# Designing a minibinder against a DUF4160 protein

The target is a bacterial DUF4160 domain-containing protein, possibly just one domain of it.

Target sequence: MPKYSFLKYGIEIRPNEHNHKGQMAHIHIYIHGEEVGSMFLNGELRDGKLKSKDMKIVRQYVLENADEFQALWNEYQNSAY

The starting binder has 92 residues, with two helices facing the target.

Starting sequence: QKKEEEEEEEEEGLSPPEIIRKIIKTFRILVIVFIDDVIDEIKKALNEMKKGGGSKSAEEIISTVATKIAENYLEMHADFLEYVAEVLRQNQ

Here is the predicted structure of the unmutated complex.
Amino acid sequence: MPKYSFLKYGIEIRPNEHNHKGQMAHIHIYIHGEEVGSMFLNGELRDGKLKSKDMKIVRQYVLENADEFQALWNEYQNSAY
Amino acid sequence: QKKEEEEEEEEEGLSPPEIIRKIIKTFRILVIVFIDDVIDEIKKALNEMKKGGGSKSAEEIISTVATKIAENYLEMHADFLEYVAEVLRQNQ
Repeated sequence: MPKYSFLKYGIEIRPNEHNHKGQMAHIHIYIHGEEVGSMFLNGELRDGKLKSKDMKIVRQYVLENADEFQALWNEYQNSAY
Repeated sequence: QKKEEEEEEEEEGLSPPEIIRKIIKTFRILVIVFIDDVIDEIKKALNEMKKGGGSKSAEEIISTVATKIAENYLEMHADFLEYVAEVLRQNQ
């Protein structure tokens, strides 16, 4: 299971997330090892709550790695039922 | 342009070039966020001065934004140094 970490943050792309209608590629956000929300690859918060500074930092990380995250998301979706 | 396509979730000790890359990447993110914050603070100050109807003088507005930018810089600096120390500890 892919896991990315930097500063106090963790990012996870879940391999078993079902592709429901309207579901777009997203990552799950951890702060100090606890899940706090999720974010679409365009930097829009999907769910959860983050402080403004944490949001900006995580968003920047996601945007800079969006192509890699999208590729991994597509790989998981193509490999799942 | 050549891209390093290393798929790495292995938390085995990082090589020195990987450590440097990890640290520099994080610093870049922190600087970009700081610049964004500076832009936001300046826009807010300019808007407040343009209205001219606030309870603050222009000099108070300028002093406030300068203080906020300095505080944001010091916070970013401390966060980065703490991160550098942590990365080095994890890969000694």

The target's site combines helical residues (Lys53, Lys56, Ile57, Gln60, Tyr61, Glu64) with a strand (Ser5, Phe6) and a loop (Leu7, Lys8). All structures and binding outcomes here are computed, not measured.

Each step makes substitutions in the binder and is compared with the working design, the best so far. When substitutions come together, their individual effects can only be inferred.

## Lys25→Asn + Asp37→Ile

Problem: What happens when the first helix gives up these charges?

Solution: Predicted affinity is higher, and this becomes the working design. Asn25 loses lysine's hydrogen bond to target Asn65. Ile37 replaces salt bridges to target Lys53 and Lys56 with packing, and binder Met76 now meets Lys53. Lysine's long hydrocarbon stem may suit a nonpolar neighbor.

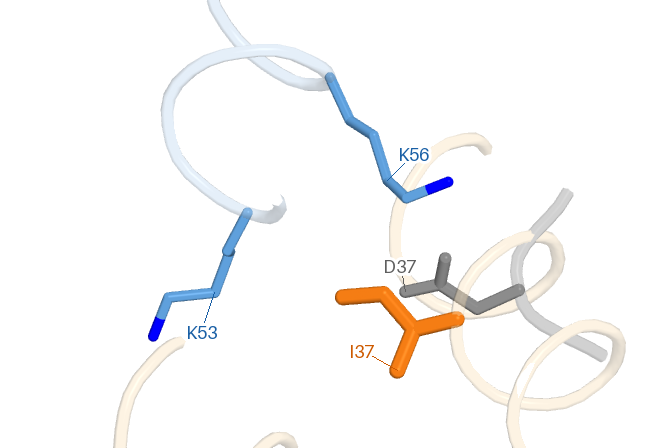
Asp37→Ile beside target Lys53 and Lys56, with the old side chain gray, the new one orange and target residues blue. In every panel, a dashed line is a polar contact in that particular model; the text goes by what most predictions agree on, which may be fewer bonds.

## Ile32→Leu + Ile37→Arg

Problem: How does replacing these first-helix isoleucines turn out?

Solution: The variant ranks worse and is dropped. Leu32 keeps the contact with target Gln60. Arg37 still lies against target Lys53 and Lys56, but brings positive charge near Lys53, probably causing repulsion. Binder Glu75 and Asp79 engage that lysine as Met76 loses it.

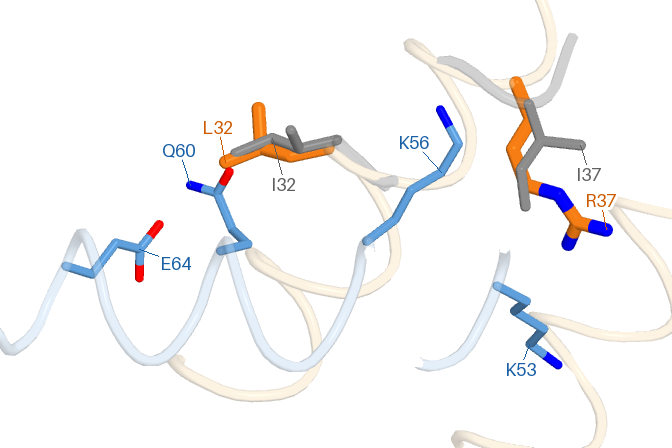
Ile37→Arg and Ile32→Leu with target Lys53, Lys56, Gln60 and Glu64.

## Glu8→Arg + Val33→Phe

Problem: What follows from a loop charge reversal and a first-helix aromatic?

Solution: The pair is predicted to be severely damaging, with no reliable binding arrangement found. Binder Glu8 has no lasting contact to lose, whereas Val33 nestles against target Lys56 and Ile57. A ring may be too bulky there.

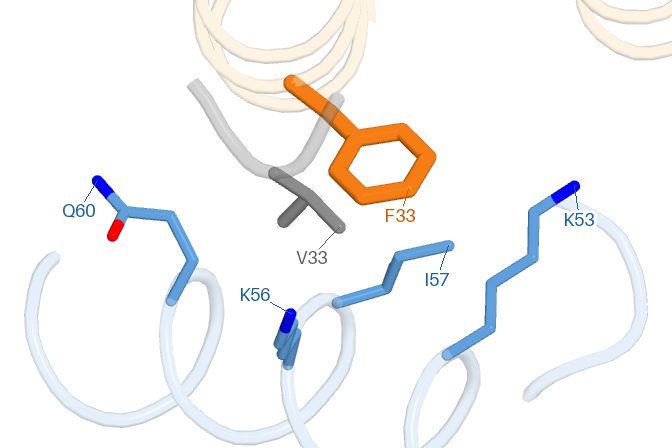
Val33→Phe with target Lys53, Lys56, Ile57 and Gln60.

## Glu8→Asp + Leu30→Phe

Problem: How does a shorter loop acid fare alongside a ring in the first helix?

Solution: Predicted affinity is lower. Binder position 8 stays uninvolved. Leu30 spans target Leu7 and Ile57, but Phe30 holds neither, suggesting that shape matters as well as hydrophobicity.

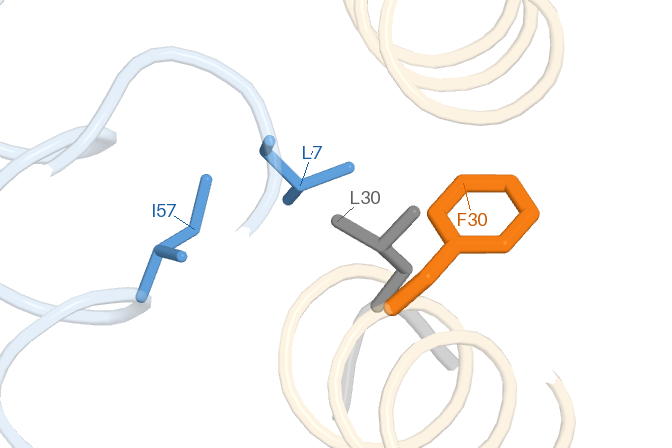
Leu30→Phe with target Leu7 and Ile57.

## Glu5→Arg + Val33→Ile

Problem: What does an extra carbon at helical position 33 do, together with a loop arginine?

Solution: The design ranks worse. Binder position 5 has no stable contact either way. Ile33 retains valine's target partners, Lys56 and Ile57, but binder Ile37 loses Lys56. The larger side chain may disturb neighboring packing.

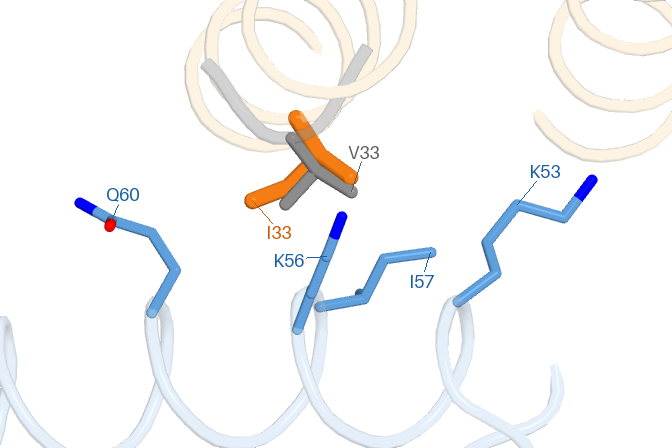
Val33→Ile with target Lys53, Lys56, Ile57 and Gln60.

## Ile32→Tyr + Asp79→Trp

Problem: What comes of adding an aromatic to each helix?

Solution: The combination is predicted to be damaging. Tyr32 meets target Gln60, as isoleucine does. Asp79 only grazes target Leu7, while Trp79 reaches target Lys53 and Ile57. These added contacts do not explain the decline.

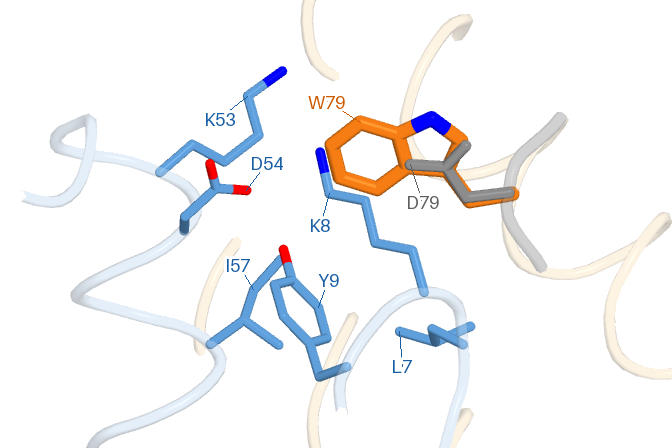
Asp79→Trp with target Leu7, Lys8, Lys53 and Ile57 among the residues drawn.

## Gln1→His + Asn72→Asp

Problem: How do a new first residue and a second-helix acid affect the ranking?

Solution: They are predicted to be advantageous, and both enter the working design. Position 1 makes no lasting contact before or after. Asn72 merely brushes target Lys53; Asp72 settles against it, joined by binder Glu75. Negative charge plausibly suits this lysine-rich patch.

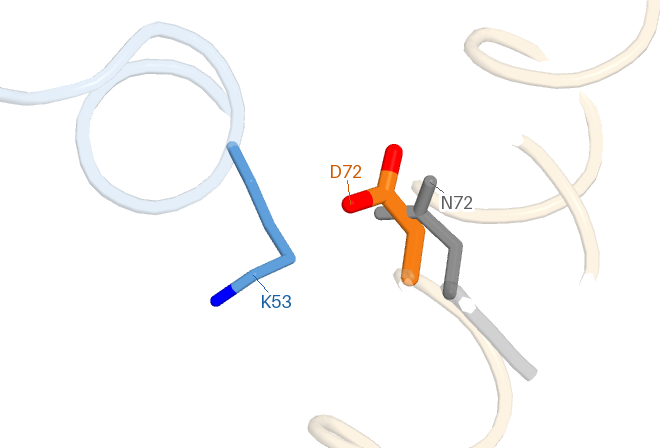
Asn72→Asp beside target Lys53.

## Glu4→Leu + Val33→Ala

Problem: What results from a hydrophobic loop residue and a smaller first-helix side chain?

Solution: Predicted affinity is lower. The binder shifts, and Leu4 reaches target Tyr4, a contact glutamate lacks. Ala33 still touches target Lys56 and Ile57, but binder Asp36's salt bridge to Lys56 becomes simple packing. With larger and smaller replacements both faring worse, valine seems well sized.

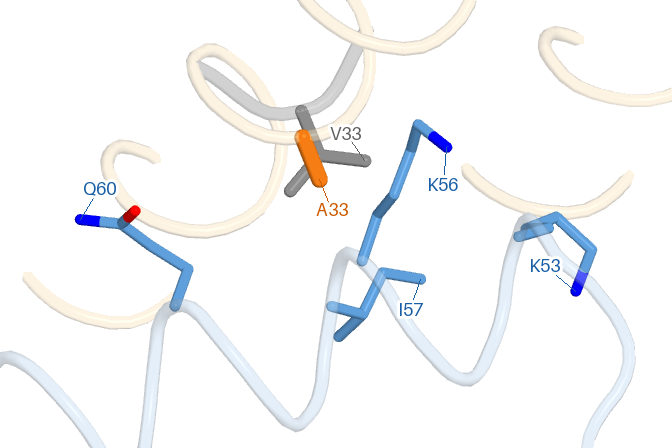
Val33→Ala with target Lys53, Lys56, Ile57 and Gln60.

## Ile32→Leu + Asp79→Tyr

Problem: How does a first-helix leucine combine with a second-helix tyrosine?

Solution: The variant ranks far worse. Leu32 preserves the contact with target Gln60. In the working design Asp79 now forms a salt bridge with target Lys8, whereas Tyr79 only skims Leu7 and Lys8. Binder Asp72 gains a bridge to target Lys53, but Ile37 loses that lysine. Both aromatics tried at 79 remove negative charge, a possible shared cost.

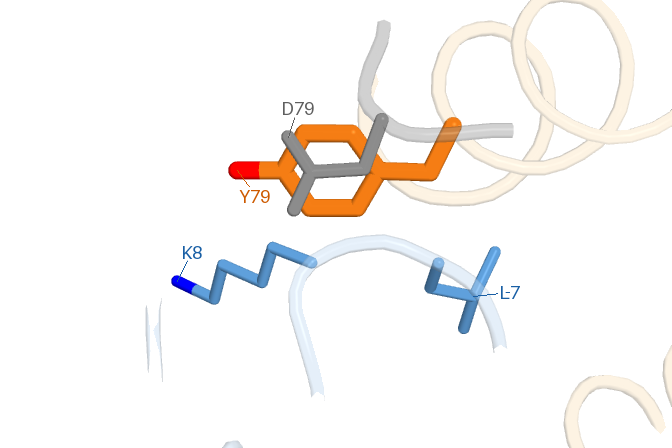
Asp79→Tyr with target Leu7 and Lys8.

## Lys22→Gly + Leu30→Val

Problem: What is the effect of trimming these first-helix side chains?

Solution: The trimming is predicted to be damaging. Gly22 loses a faint contact with target Ser5 and may loosen the helix. Val30 keeps target Leu7 but no longer reaches Ile57. Binder Phe80 gains Leu7, while Asp72 and Glu75 lose their packing against target Lys53.

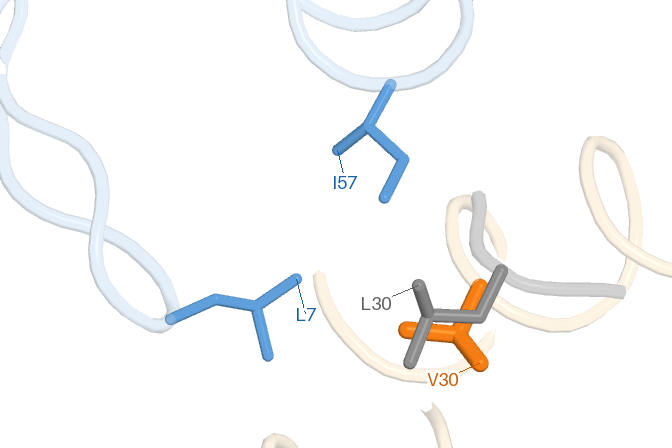
Leu30→Val with target Leu7 and Ile57.

## Val31→Leu + Ser63→Lys

Problem: What happens with a longer side chain in each helix?

Solution: The pair is predicted to be tolerated, ranking about the same, and the working design stays. Neither position engages the target before or after, which probably explains the indifference.

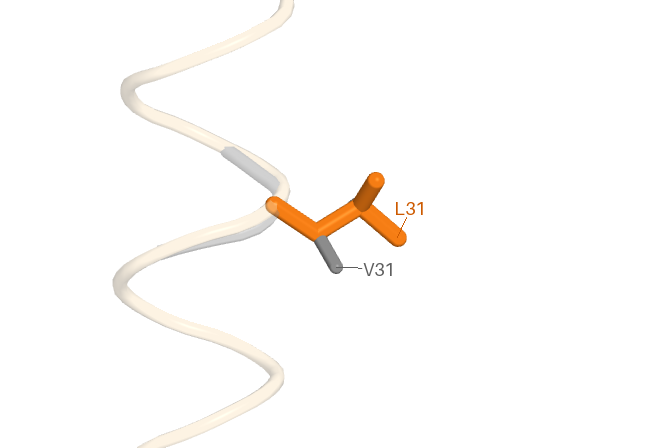
Val31→Leu, with no target residue close enough to draw.

## Glu75→Met + Phe80→Thr

Problem: How does the second helix respond to exchanging an acid and an aromatic?

Solution: Predicted affinity is much lower. Glu75 forms salt bridges with target Lys8 and Lys53; neutral Met75 just grazes Lys53. Position 80 remains marginal to target Leu7, while binder Thr26 trades Leu7 for target Phe6. Lost charge pairing is a likely cause, though Thr80 may also weaken the binder's fold.

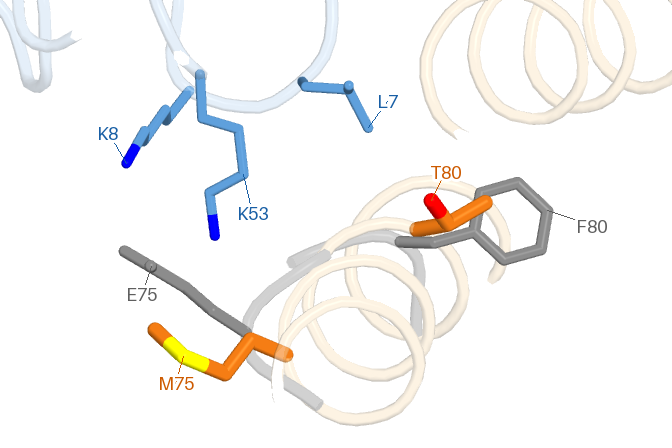
Glu75→Met and Phe80→Thr with target Leu7, Lys8 and Lys53.

## Asp36→Leu + Lys43→Gln

Problem: What does neutralizing these first-helix positions do?

Solution: The result ranks worse. Position 43 stays out of contact. Leu36 replaces a salt bridge to target Lys56 with packing, and binder Asp72 and Glu75 lose their packing against target Lys53. Unlike neighboring position 37, position 36 seems to prefer an acid.

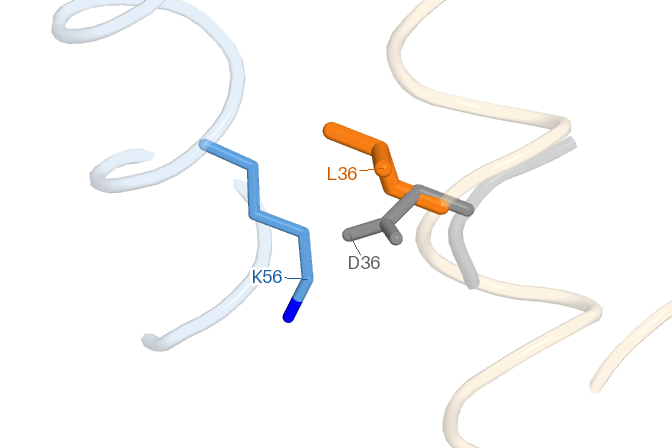
Asp36→Leu beside target Lys56.

## Ile32→Arg + Glu75→Trp

Problem: How do a first-helix arginine and a second-helix tryptophan fare?

Solution: They are predicted to be strongly damaging. Arg32 still meets target Gln60. Trp75 rests against target Lys53 and Ile57 but forfeits glutamate's salt bridges. Binder Asp36 loses its bridge to target Lys56, and Ile37 loses both lysines. As with methionine, packing apparently cannot replace the charge at 75.

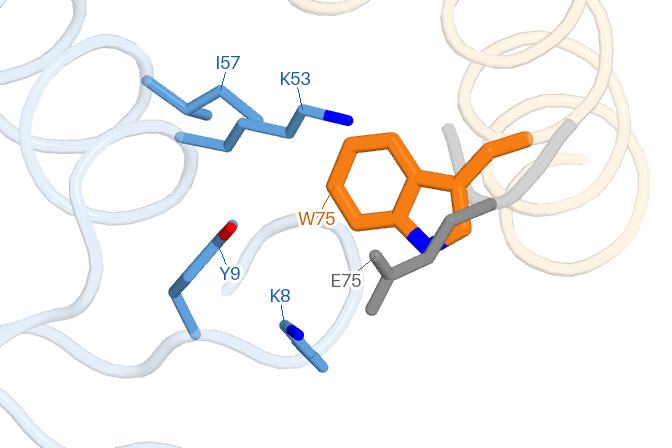
Glu75→Trp with target Lys8, Tyr9, Lys53 and Ile57.

## Arg28→Phe + Leu30→Lys

Problem: What follows from moving a positive charge along the first helix and adding a ring?

Solution: The variant ranks far worse, and its placement on the target is uncertain. Phe28 cannot reproduce arginine's salt bridge with target Glu64, and Lys30 would put charge where leucine meets nonpolar target Leu7 and Ile57. Either could be responsible.

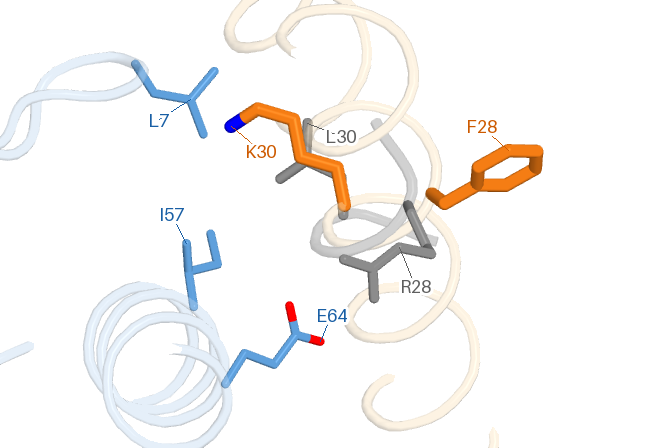
Leu30→Lys and Arg28→Phe laid onto the earlier design's pose, with target Leu7, Ile57 and Glu64.

## Phe80→Tyr + Tyr83→Arg

Problem: What happens when these second-helix aromatics change?

Solution: Predicted affinity is far lower. Tyr80 loses phenylalanine's light touch on target Leu7. Tyr83 covers target Phe6 and Leu7, while Arg83 keeps only Leu7. Binder Thr26 and Ile29 pick up Phe6, but Asp72 loses target Lys53. A ring at 83 probably suits this nonpolar patch better.

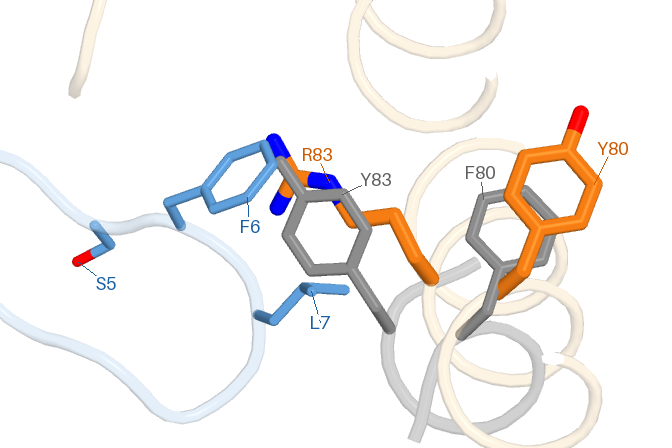
Tyr83→Arg and Phe80→Tyr with target Ser5, Phe6 and Leu7.

## What the target wants

The best design carries Gln1→His + Lys25→Asn + Asp37→Ile + Asn72→Asp. It ranks far better than the start, with a confidently predicted interface.

Final sequence: HKKEEEEEEEEEGLSPPEIIRKIINTFRILVIVFIDIVIDEIKKALNEMKKGGGSKSAEEIISTVATKIAEDYLEMHADFLEYVAEVLRQNQ

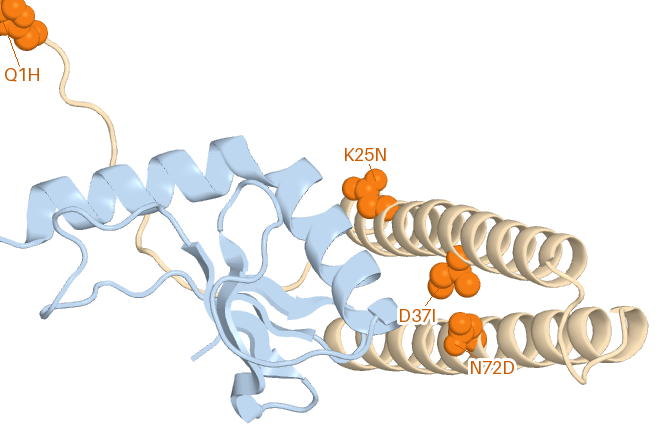
The final complex, with the target pale blue, the binder pale orange and side chains that differ from the start as orange spheres.

The predictions favor a closely fitted, largely nonpolar center. Binder Leu30 spans target Leu7 and Ile57, Val33 fits against Lys56 and Ile57, and aromatic Tyr83 covers Phe6 and Leu7. Binder Thr26 adds contact with target Leu7, Ile29 with Gln60 and Tyr61, and Ile32 with Gln60.

Around that center, they favor complementary charges: binder Asp36 and Asp40 for target Lys56, Asp72 and Glu75 for Lys53, Glu75 and Asp79 for Lys8, and Arg28 for Glu64. Binder Ile37 and Met76 supply nonpolar packing beside the lysines.

Although all the evidence comes from paired substitutions, the predictions argue against resizing binder positions 30 and 33, placing positive charge at 30, 37 or 83, and trading the acids at 36, 75 and 79 for hydrophobic bulk.